Reshaping a nanobody against dephospho-CoA kinase

The target, dephospho-CoA kinase: MKIIGLTGGTGSGKSTVVLLLSQLTKAYIIDADKIGHQIILKGQPAYYDIIQHFGREILKEDGEINRKCLGKIVFSDKNSLKILNQITHPRIKEEILKKIEQIKKSYSSYNYIVIDAALLIEAQLHKIVDEVWVVYAEEEKRIQRIMKRDGLNMEQAANRIKAQMPWEEMKKYADQIIDNGKDEEFTLKQLKCIVSKDINF

The starting nanobody: QVQLVESGGGLVQAEGSLRLSCLVSGDAFSDYALGWYRQAPGKQREFVARIRADDRARYADSVRGRFTISKDNSKKTLYLQMGSLQPEDTAVYYCRLVSLNDYWGQGTQVTVSS

The predicted pose of the binder on its target:
Amino acid sequence: MKIIGLTGGTGSGKSTVVLLLSQLTKAYIIDADKIGHQIILKGQPAYYDIIQHFGREILKEDGEINRKCLGKIVFSDKNSLKILNQITHPRIKEEILKKIEQIKKSYSSYNYIVIDAALLIEAQLHKIVDEVWVVYAEEEKRIQRIMKRDGLNMEQAANRIKAQMPWEEMKKYADQIIDNGKDEEFTLKQLKCIVSKDINF
Amino acid sequence: QVQLVESGGGLVQAEGSLRLSCLVSGDAFSDYALGWYRQAPGKQREFVARIRADDRARYADSVRGRFTISKDNSKKTLYLQMGSLQPEDTAVYYCRLVSLNDYWGQGTQVTVSS
């Protein structure tokens, strides 16, 4: 069983790779982005730490954190982003490690545990995995996909890409690169090659 | 644009040692993961070792503790130090650069006699 960190820039098609991998082999998917949302829910320790630093102005009427409001604050202020990451990243990592141990104890026959994380490297999750797989797509395709998927204009889509680690830095952490800039069959062929080297022995 | 040239293969006795080298031309040496694969006659090509651009190394279970992957950025050279060699390690060894375009060397023969 291998623990895979799966990352890639927004619009690269990480979800397509997850789907195709799950069809090829038995893989347990840990959605790190979902965990990040869950740990800041009302009543969670991170919720109170965030309020203590950012104030109650970031809350919605129902008392949950307004992630859009918080996102605007941390987008424009590096110190605020650093503090938010210091509150959240250790708790996300802790939850992921708990899930990994539960799967190991379950006597399951999974070939992979996949940590699906847009911010895998930034959150230092690449240090707890066996391999880092990076999903690539050309920037023009990523922009088109973001515009179509999210209803954003070109400038908004480009800004989403610029907010992330650039490809030139991200590629240095990759054990495998999966090009999802062409058709689905091309992506599948690459995954089959990678999986066959891990399973057939 | 990228060329990989393996060297250092040969005939060696069981329990012996050998060091493979792979010279990588072009600018990609520092940017991507580099690895060694091998193919024995009648078998599929299999993973041996990989080193990432951030210098983290990984090994196949069959070679862990016996083989060491390393690189020299100034010489643009990837190495595989092979120790405690067994007849089962007999194969053609290939250098690979893990990029958007898969680059492979032409291979170097390693033969381990019993």

Numbering is sequential along each chain, without an antibody scheme, so residues up to 114 here are the binder's and all higher numbers are the target's. The site combines helical residues (His126, Trp167, Lys171 to Tyr173, Lys197), strand residues (Glu131, Tyr136, Gln176, Ile177, Asp179) and loop residues (Val129, Asp130, Asp175). Every structure and binding change described is computed, and none is measured. Each round modifies the current lead, the best design so far.

1. In CDR2, Asp54 makes a backbone hydrogen bond with Lys172, while CDR3's Leu100 rests against Tyr136, Trp167 and Asp179. Is Asp54→Glu/Leu100→Val predicted to make a weaker binder? Yes, far weaker. The model finds no reliable placement for the nanobody. Valine may be too short for its patch, though the longer acid could also be responsible.

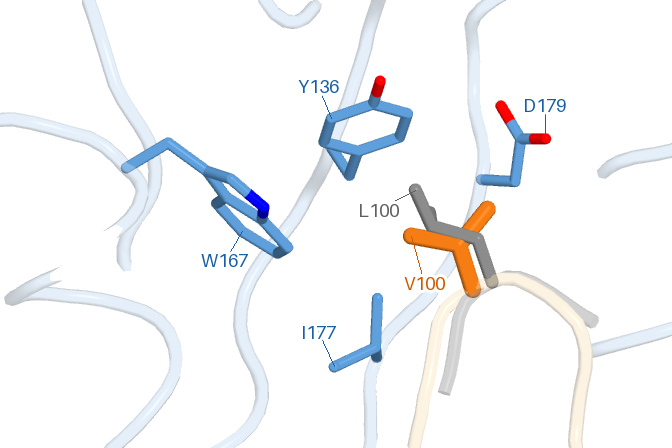
Leu100→Val beside Tyr136, Trp167, Ile177 and Asp179, with the old side chain gray, the new one orange and target residues blue. Dashes in these pictures mark polar contacts in a single prediction; only those that persist from model to model count as bonds in the text.

2. Ser30 in CDR1 has no regular partner, and Ala53 in CDR2 leans on Lys172. What happens to predicted binding with Ser30→Leu/Ala53→Gln? It deteriorates. Leu30 grazes Lys172 and Gln53 lies against it, but Arg50 and Arg52 lose hydrogen bonds to the target's backbone. The added bulk may displace CDR2.

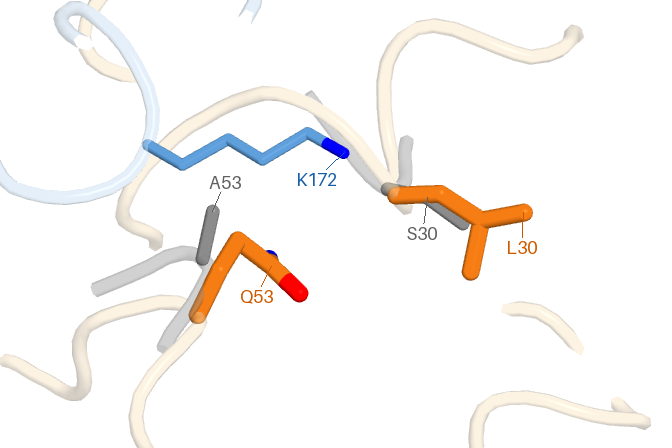
Ala53→Gln and Ser30→Leu near Lys172.

3. Ser30 is still free, and CDR3's Val98 only brushes Asp175, Gln176 and Ile177. Would Ser30→Gln/Val98→Phe be expected to raise or lower binding? Lower it, most likely. Gln30 finds no partner, Phe98 settles against Gln176, and Leu100 loses Trp167. The ring may nudge CDR3 out of position.

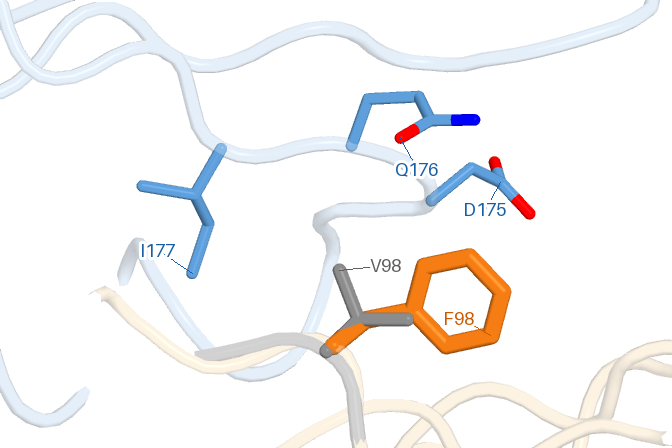
Val98→Phe beside Asp175, Gln176 and Ile177.

4. Ala28 and Asn101 make no lasting contact, while Ala53 touches Lys172. True or false: Ala28→Thr/Ala53→Gly/Asn101→Tyr would favor modelled binding? False; it is about the same, and the lead stays. Thr28 and Tyr101 remain unengaged. Gly53 gains a backbone hydrogen bond with Lys172, perhaps offset by lost contacts, including Leu100's with Trp167.

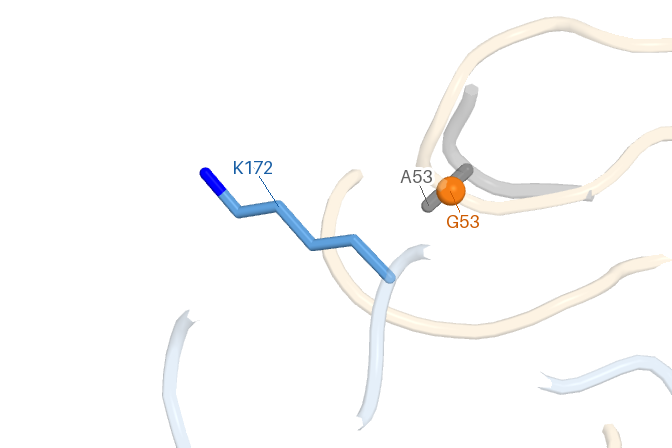
Ala53→Gly beside Lys172.

5. Asp54 bonds to Lys172's backbone, and Leu100 meets Tyr136, Trp167 and Asp179. Is Asp54→Val/Leu100→Phe a predicted gain or loss? Seemingly a gain, and it becomes the current lead. Val54 lies against Lys172 and Tyr173, Phe100 against Tyr136, Trp167 and Ile177, and Arg96 now hydrogen-bonds to Asp175's backbone and Gln176. Phenylalanine plausibly suits that aromatic, hydrophobic patch, but neither substitution is tested alone.

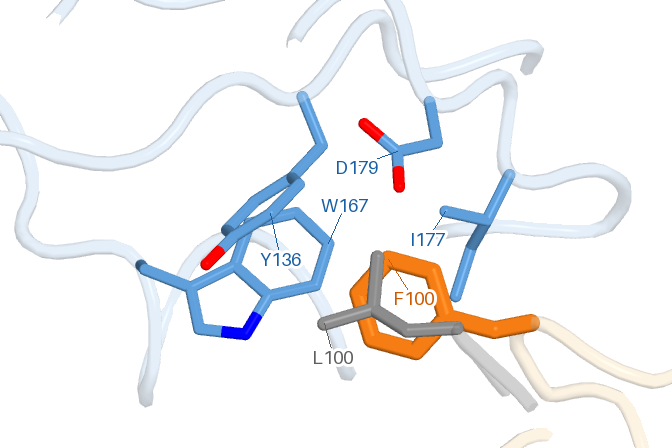
Leu100→Phe among Tyr136, Trp167, Ile177 and Asp179.

6. CDR1's Asp31 forms a salt bridge with Lys171, Val54 touches Lys172 and Tyr173, and Val98 now contacts Ala174, Asp175 and Ile177. Does Asp31→Glu/Val54→Ile/Val98→Ile weaken predicted binding? Yes, greatly, and no dependable complex emerges. Each side chain grows by one carbon, which together may overcrowd a close fit.

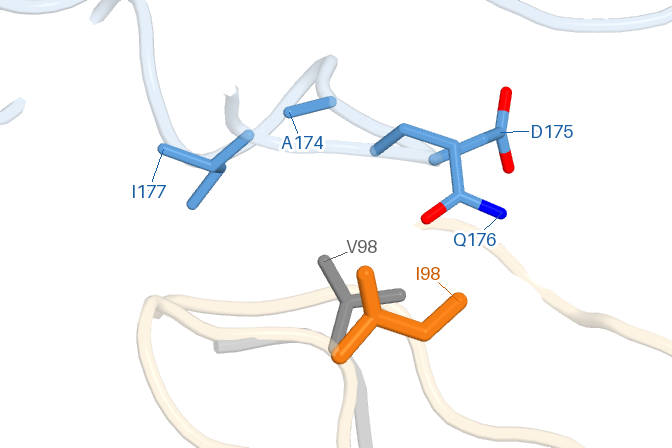
Val98→Ile beside Ala174, Asp175, Gln176 and Ile177.

7. Val54 sits on Lys172 and Tyr173, and Phe100 on Tyr136, Trp167 and Ile177. What happens to modelled binding with Val54→Leu/Phe100→Trp? It falls sharply. The binder's position becomes too uncertain to read contacts from. Both replacements are larger, so crowding is possible at either.

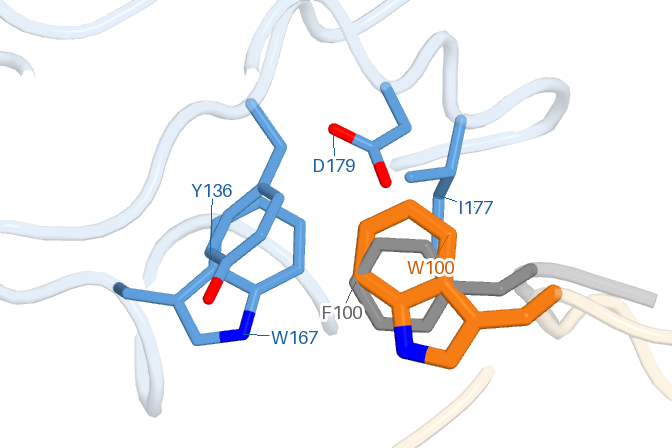
Phe100→Trp with Tyr136, Trp167, Ile177 and Asp179.

8. Ala53 now lacks a steady partner, Val54 touches Lys172 and Tyr173, and CDR3's Arg96 bonds to Asp175 and Gln176. Should Ala53→Gly/Val54→Asp/Arg96→Glu raise or lower predicted binding? Raise it, most likely, and all three are carried forward. Gly53 and Asp54 both make backbone hydrogen bonds with Lys172, Glu96 forms a salt bridge with Lys197, and Arg50 regains its bridge to Glu131. The charge reversal probably helps, since the starting design placed Arg96 near the equally positive Lys197.

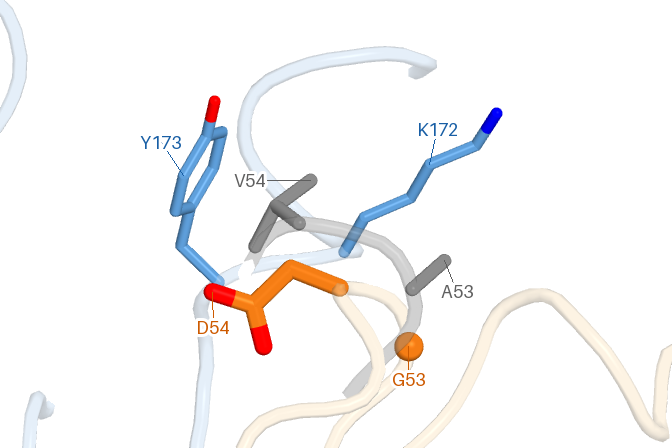
Val54→Asp and Ala53→Gly beside Lys172 and Tyr173.

9. CDR2's Arg52 lies along Tyr173 to Asp175, bonding to the former's backbone and the latter's acid, while CDR3's Asp102 pairs with Lys197. True or false: Arg52→Thr/Asp102→Thr would favor predicted binding? True, and this is the new lead. Thr52 rests on Asp175, and Thr102 hydrogen-bonds to Lys197. Two salt bridges go, but Arg56 takes up Tyr173's backbone and reaches His126, and Arg58 pairs with Asp175. Removing one arginine may give its neighbors room.

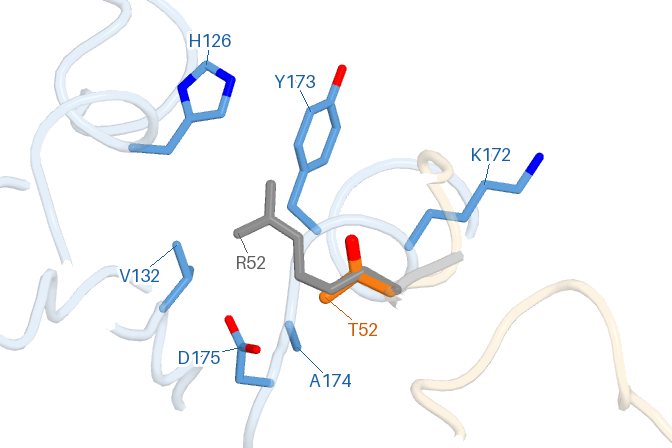
Arg52→Thr near Tyr173, Ala174 and Asp175.

10. Phe100 covers Tyr136, Trp167, Ile177 and Asp179, and Thr102 bonds to Lys197. Is Phe100→Trp/Thr102→Val a gain or a loss in the model? Seemingly a large loss. Trp100 keeps only the two aromatic partners, and Val102, with no hydroxyl, scarcely reaches Lys197. Poorer ring fit and the missing hydrogen bond may both matter.

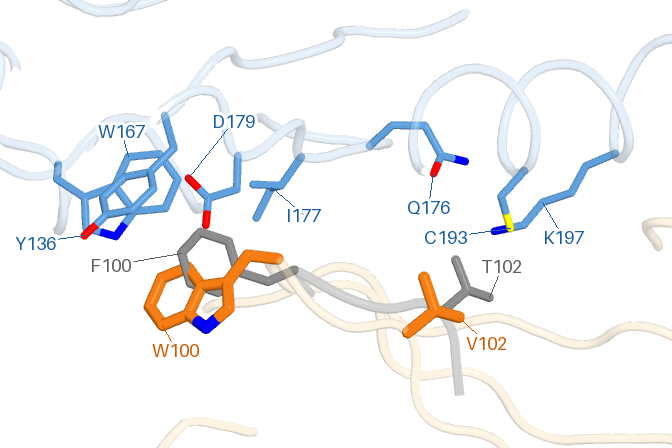
Phe100→Trp and Thr102→Val with Tyr136, Trp167, Ile177, Asp179 and Lys197.

11. Thr52 touches Asp175, while Asp54 bonds to Lys172's backbone and rests on Tyr173. Is Thr52→Ile/Asp54→Lys expected to make a weaker binder? Yes, weaker. Ile52 adds contact with Tyr173, but Lys54 disengages and Arg56 leaves His126. A positive charge beside Lys172 is probably unwelcome.

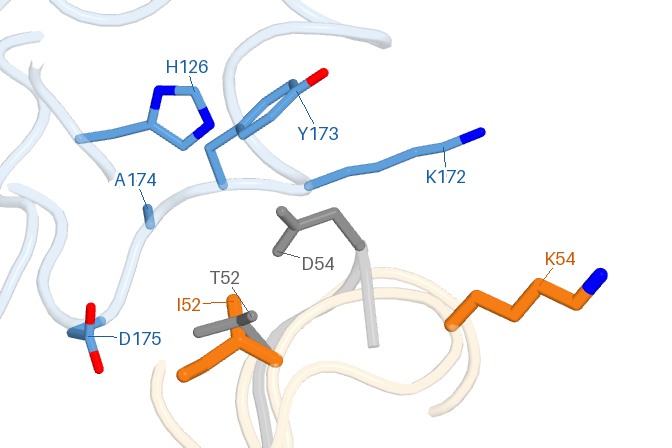
Thr52→Ile and Asp54→Lys near Lys172, Tyr173 and Asp175.

12. Asp31 pairs with Lys171, and Val98 touches Gln176. CDR2's Arg58 pairs with Asp175 and bonds to the backbone of Val129 and Asp130. What does Asp31→Phe/Arg58→Pro/Val98→Ser do to predicted binding? It worsens it greatly. Phe31 touches Lys171 without a salt bridge, and Pro58 hardly meets the acidic loops. Ser98's new hydrogen bond to Lys197 apparently cannot compensate for the lost charge pairs.

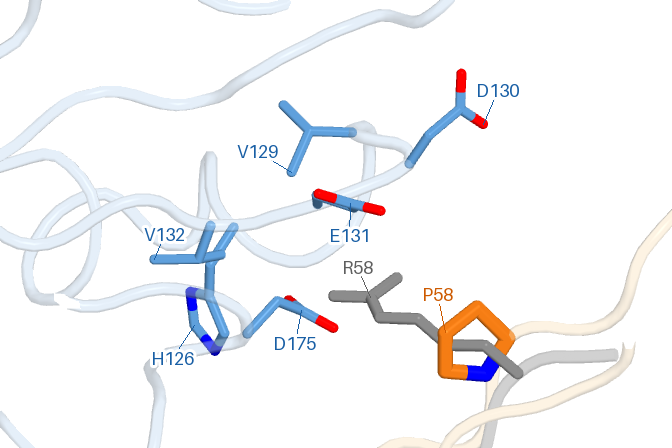
Arg58→Pro near Val129, Asp130, Glu131 and Asp175.

13. CDR2's Arg56 leans on His126 and bonds to Tyr173's backbone, while CDR3's Ser99 skims Ile177. Would Arg56→Met/Ser99→Trp be expected to raise or lower binding? Lower it, most likely. Met56 only grazes His126 and Lys127, and Trp99 gains no grip on Ile177. Methionine's side chain cannot donate the hydrogen bond, a likely cost.

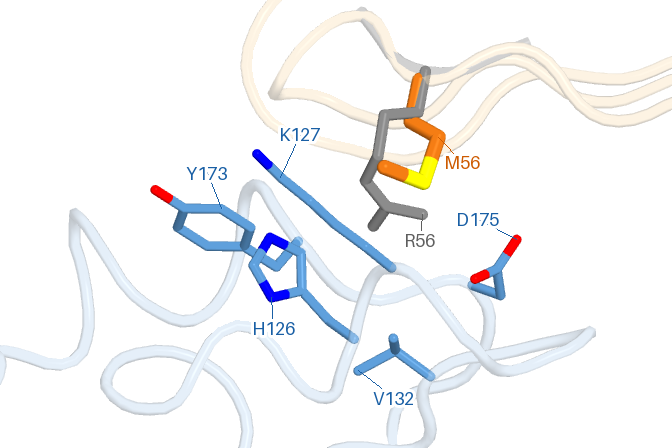
Arg56→Met near His126, Lys127 and Tyr173.

14. Glu96 pairs with Lys197, and Val98 rests on Gln176. True or false: Glu96→Arg/Val98→Ile would favor computed binding? False; it strongly disfavors it. Arg96 puts a positive charge beside Lys197, Thr102 loses its hold on that lysine, and Ile98 makes only glancing contacts. Repulsion is the likeliest reason, consistent with round 8, though Ile98 may contribute.

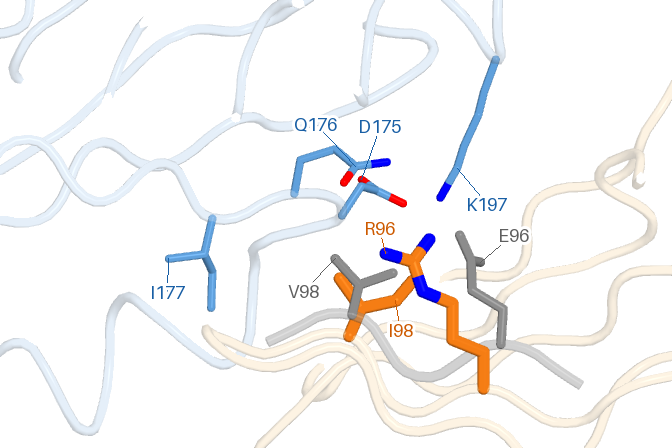
Val98→Ile and Glu96→Arg beside Asp175, Gln176, Ile177 and Lys197.

15. CDR1's Ala33 brushes Ala174 and Asp175, Asp54 engages Lys172 and Tyr173, and Arg56 spans His126 and Tyr173. Is Ala33→Gly/Asp54→Tyr/Arg56→Gly a predicted gain or loss? Seemingly a heavy loss. Tyr54 keeps the old contacts and adds Glu169, but Gly56 holds nothing, Gly33 only skims Ala174, and Thr52 leaves Asp175. As in round 13, losing Arg56 may loosen CDR2.

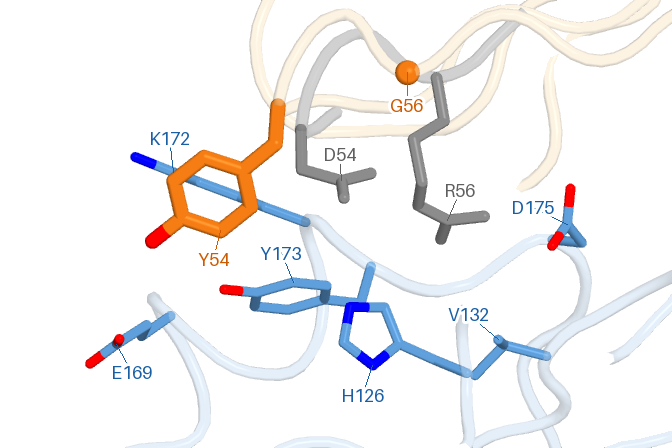
Asp54→Tyr and Arg56→Gly with His126, Glu169, Lys172 and Tyr173.

16. Asp31 pairs with Lys171, and Gly53 bonds to Lys172's backbone. Does Asp31→Asn/Gly53→Trp weaken modelled binding? Yes, by a wide margin. Neutral Asn31 touches Lys171 but forfeits the salt bridge. Trp53 keeps its bond and lies on Lys172, yet Asp54 loses its own backbone bond and Thr52 leaves Asp175, suggesting that bulk distorts the loop.

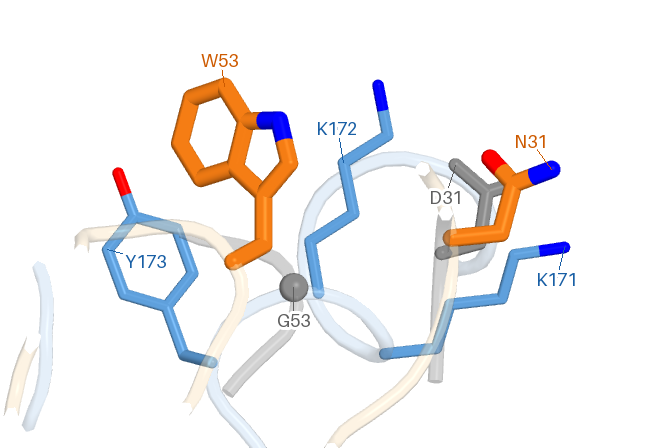
Asp31→Asn and Gly53→Trp beside Lys171, Lys172 and Tyr173.

17. CDR1's Tyr32 rests on Lys171 and Ile177, and Arg58 engages Val129, Asp130 and Asp175. What happens to predicted binding with Tyr32→Phe/Arg58→Lys? It probably stays level, so the lead is kept. Phe32 retains both contacts, and Lys58 gives up only the bond to Val129. The ring and the positive charge appear to be what count.

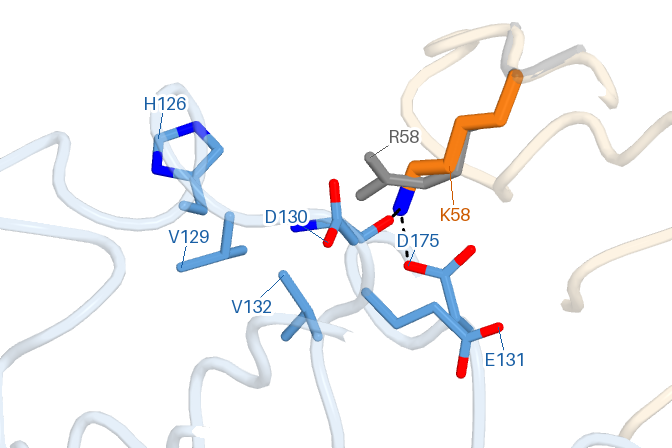
Arg58→Lys near Val129, Asp130, Glu131 and Asp175.

The best design comes from round 9 and is predicted to bind far better than the start, with a confidently modelled interface. It carries Arg52→Thr/Ala53→Gly/Arg96→Glu/Leu100→Phe/Asp102→Thr.

Its sequence: QVQLVESGGGLVQAEGSLRLSCLVSGDAFSDYALGWYRQAPGKQREFVARITGDDRARYADSVRGRFTISKDNSKKTLYLQMGSLQPEDTAVYYCELVSFNTYWGQGTQVTVSS

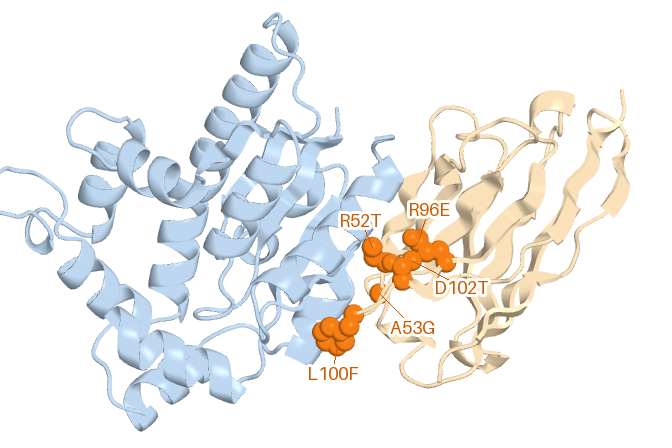
The final complex, with the target pale blue, the binder pale orange and side chains that differ from the start as orange spheres.

Because substitutions come in groups, preferences at single positions are inferences. The predictions favor matching the target's charges: Asp31 against Lys171, Glu96 and a polar residue at 102 against Lys197, and Arg50 plus arginine or lysine at 58 against the acidic patch of Asp130, Glu131 and Asp175. In CDR2 they favor compact Thr52, Gly53 and Asp54, with backbone bonds from the last two to Lys172, and Arg56 reaching His126 and Tyr173. They also favor an aromatic ring at 32 against Lys171 and Ile177, valine at 98, and phenylalanine at 100 against Tyr136, Trp167 and Ile177.

The predictions argue against a positive charge at 54 or 96, bulk at 53, 54 or 98, tryptophan or valine at 100, and removing the charge at 31, 56 or 58.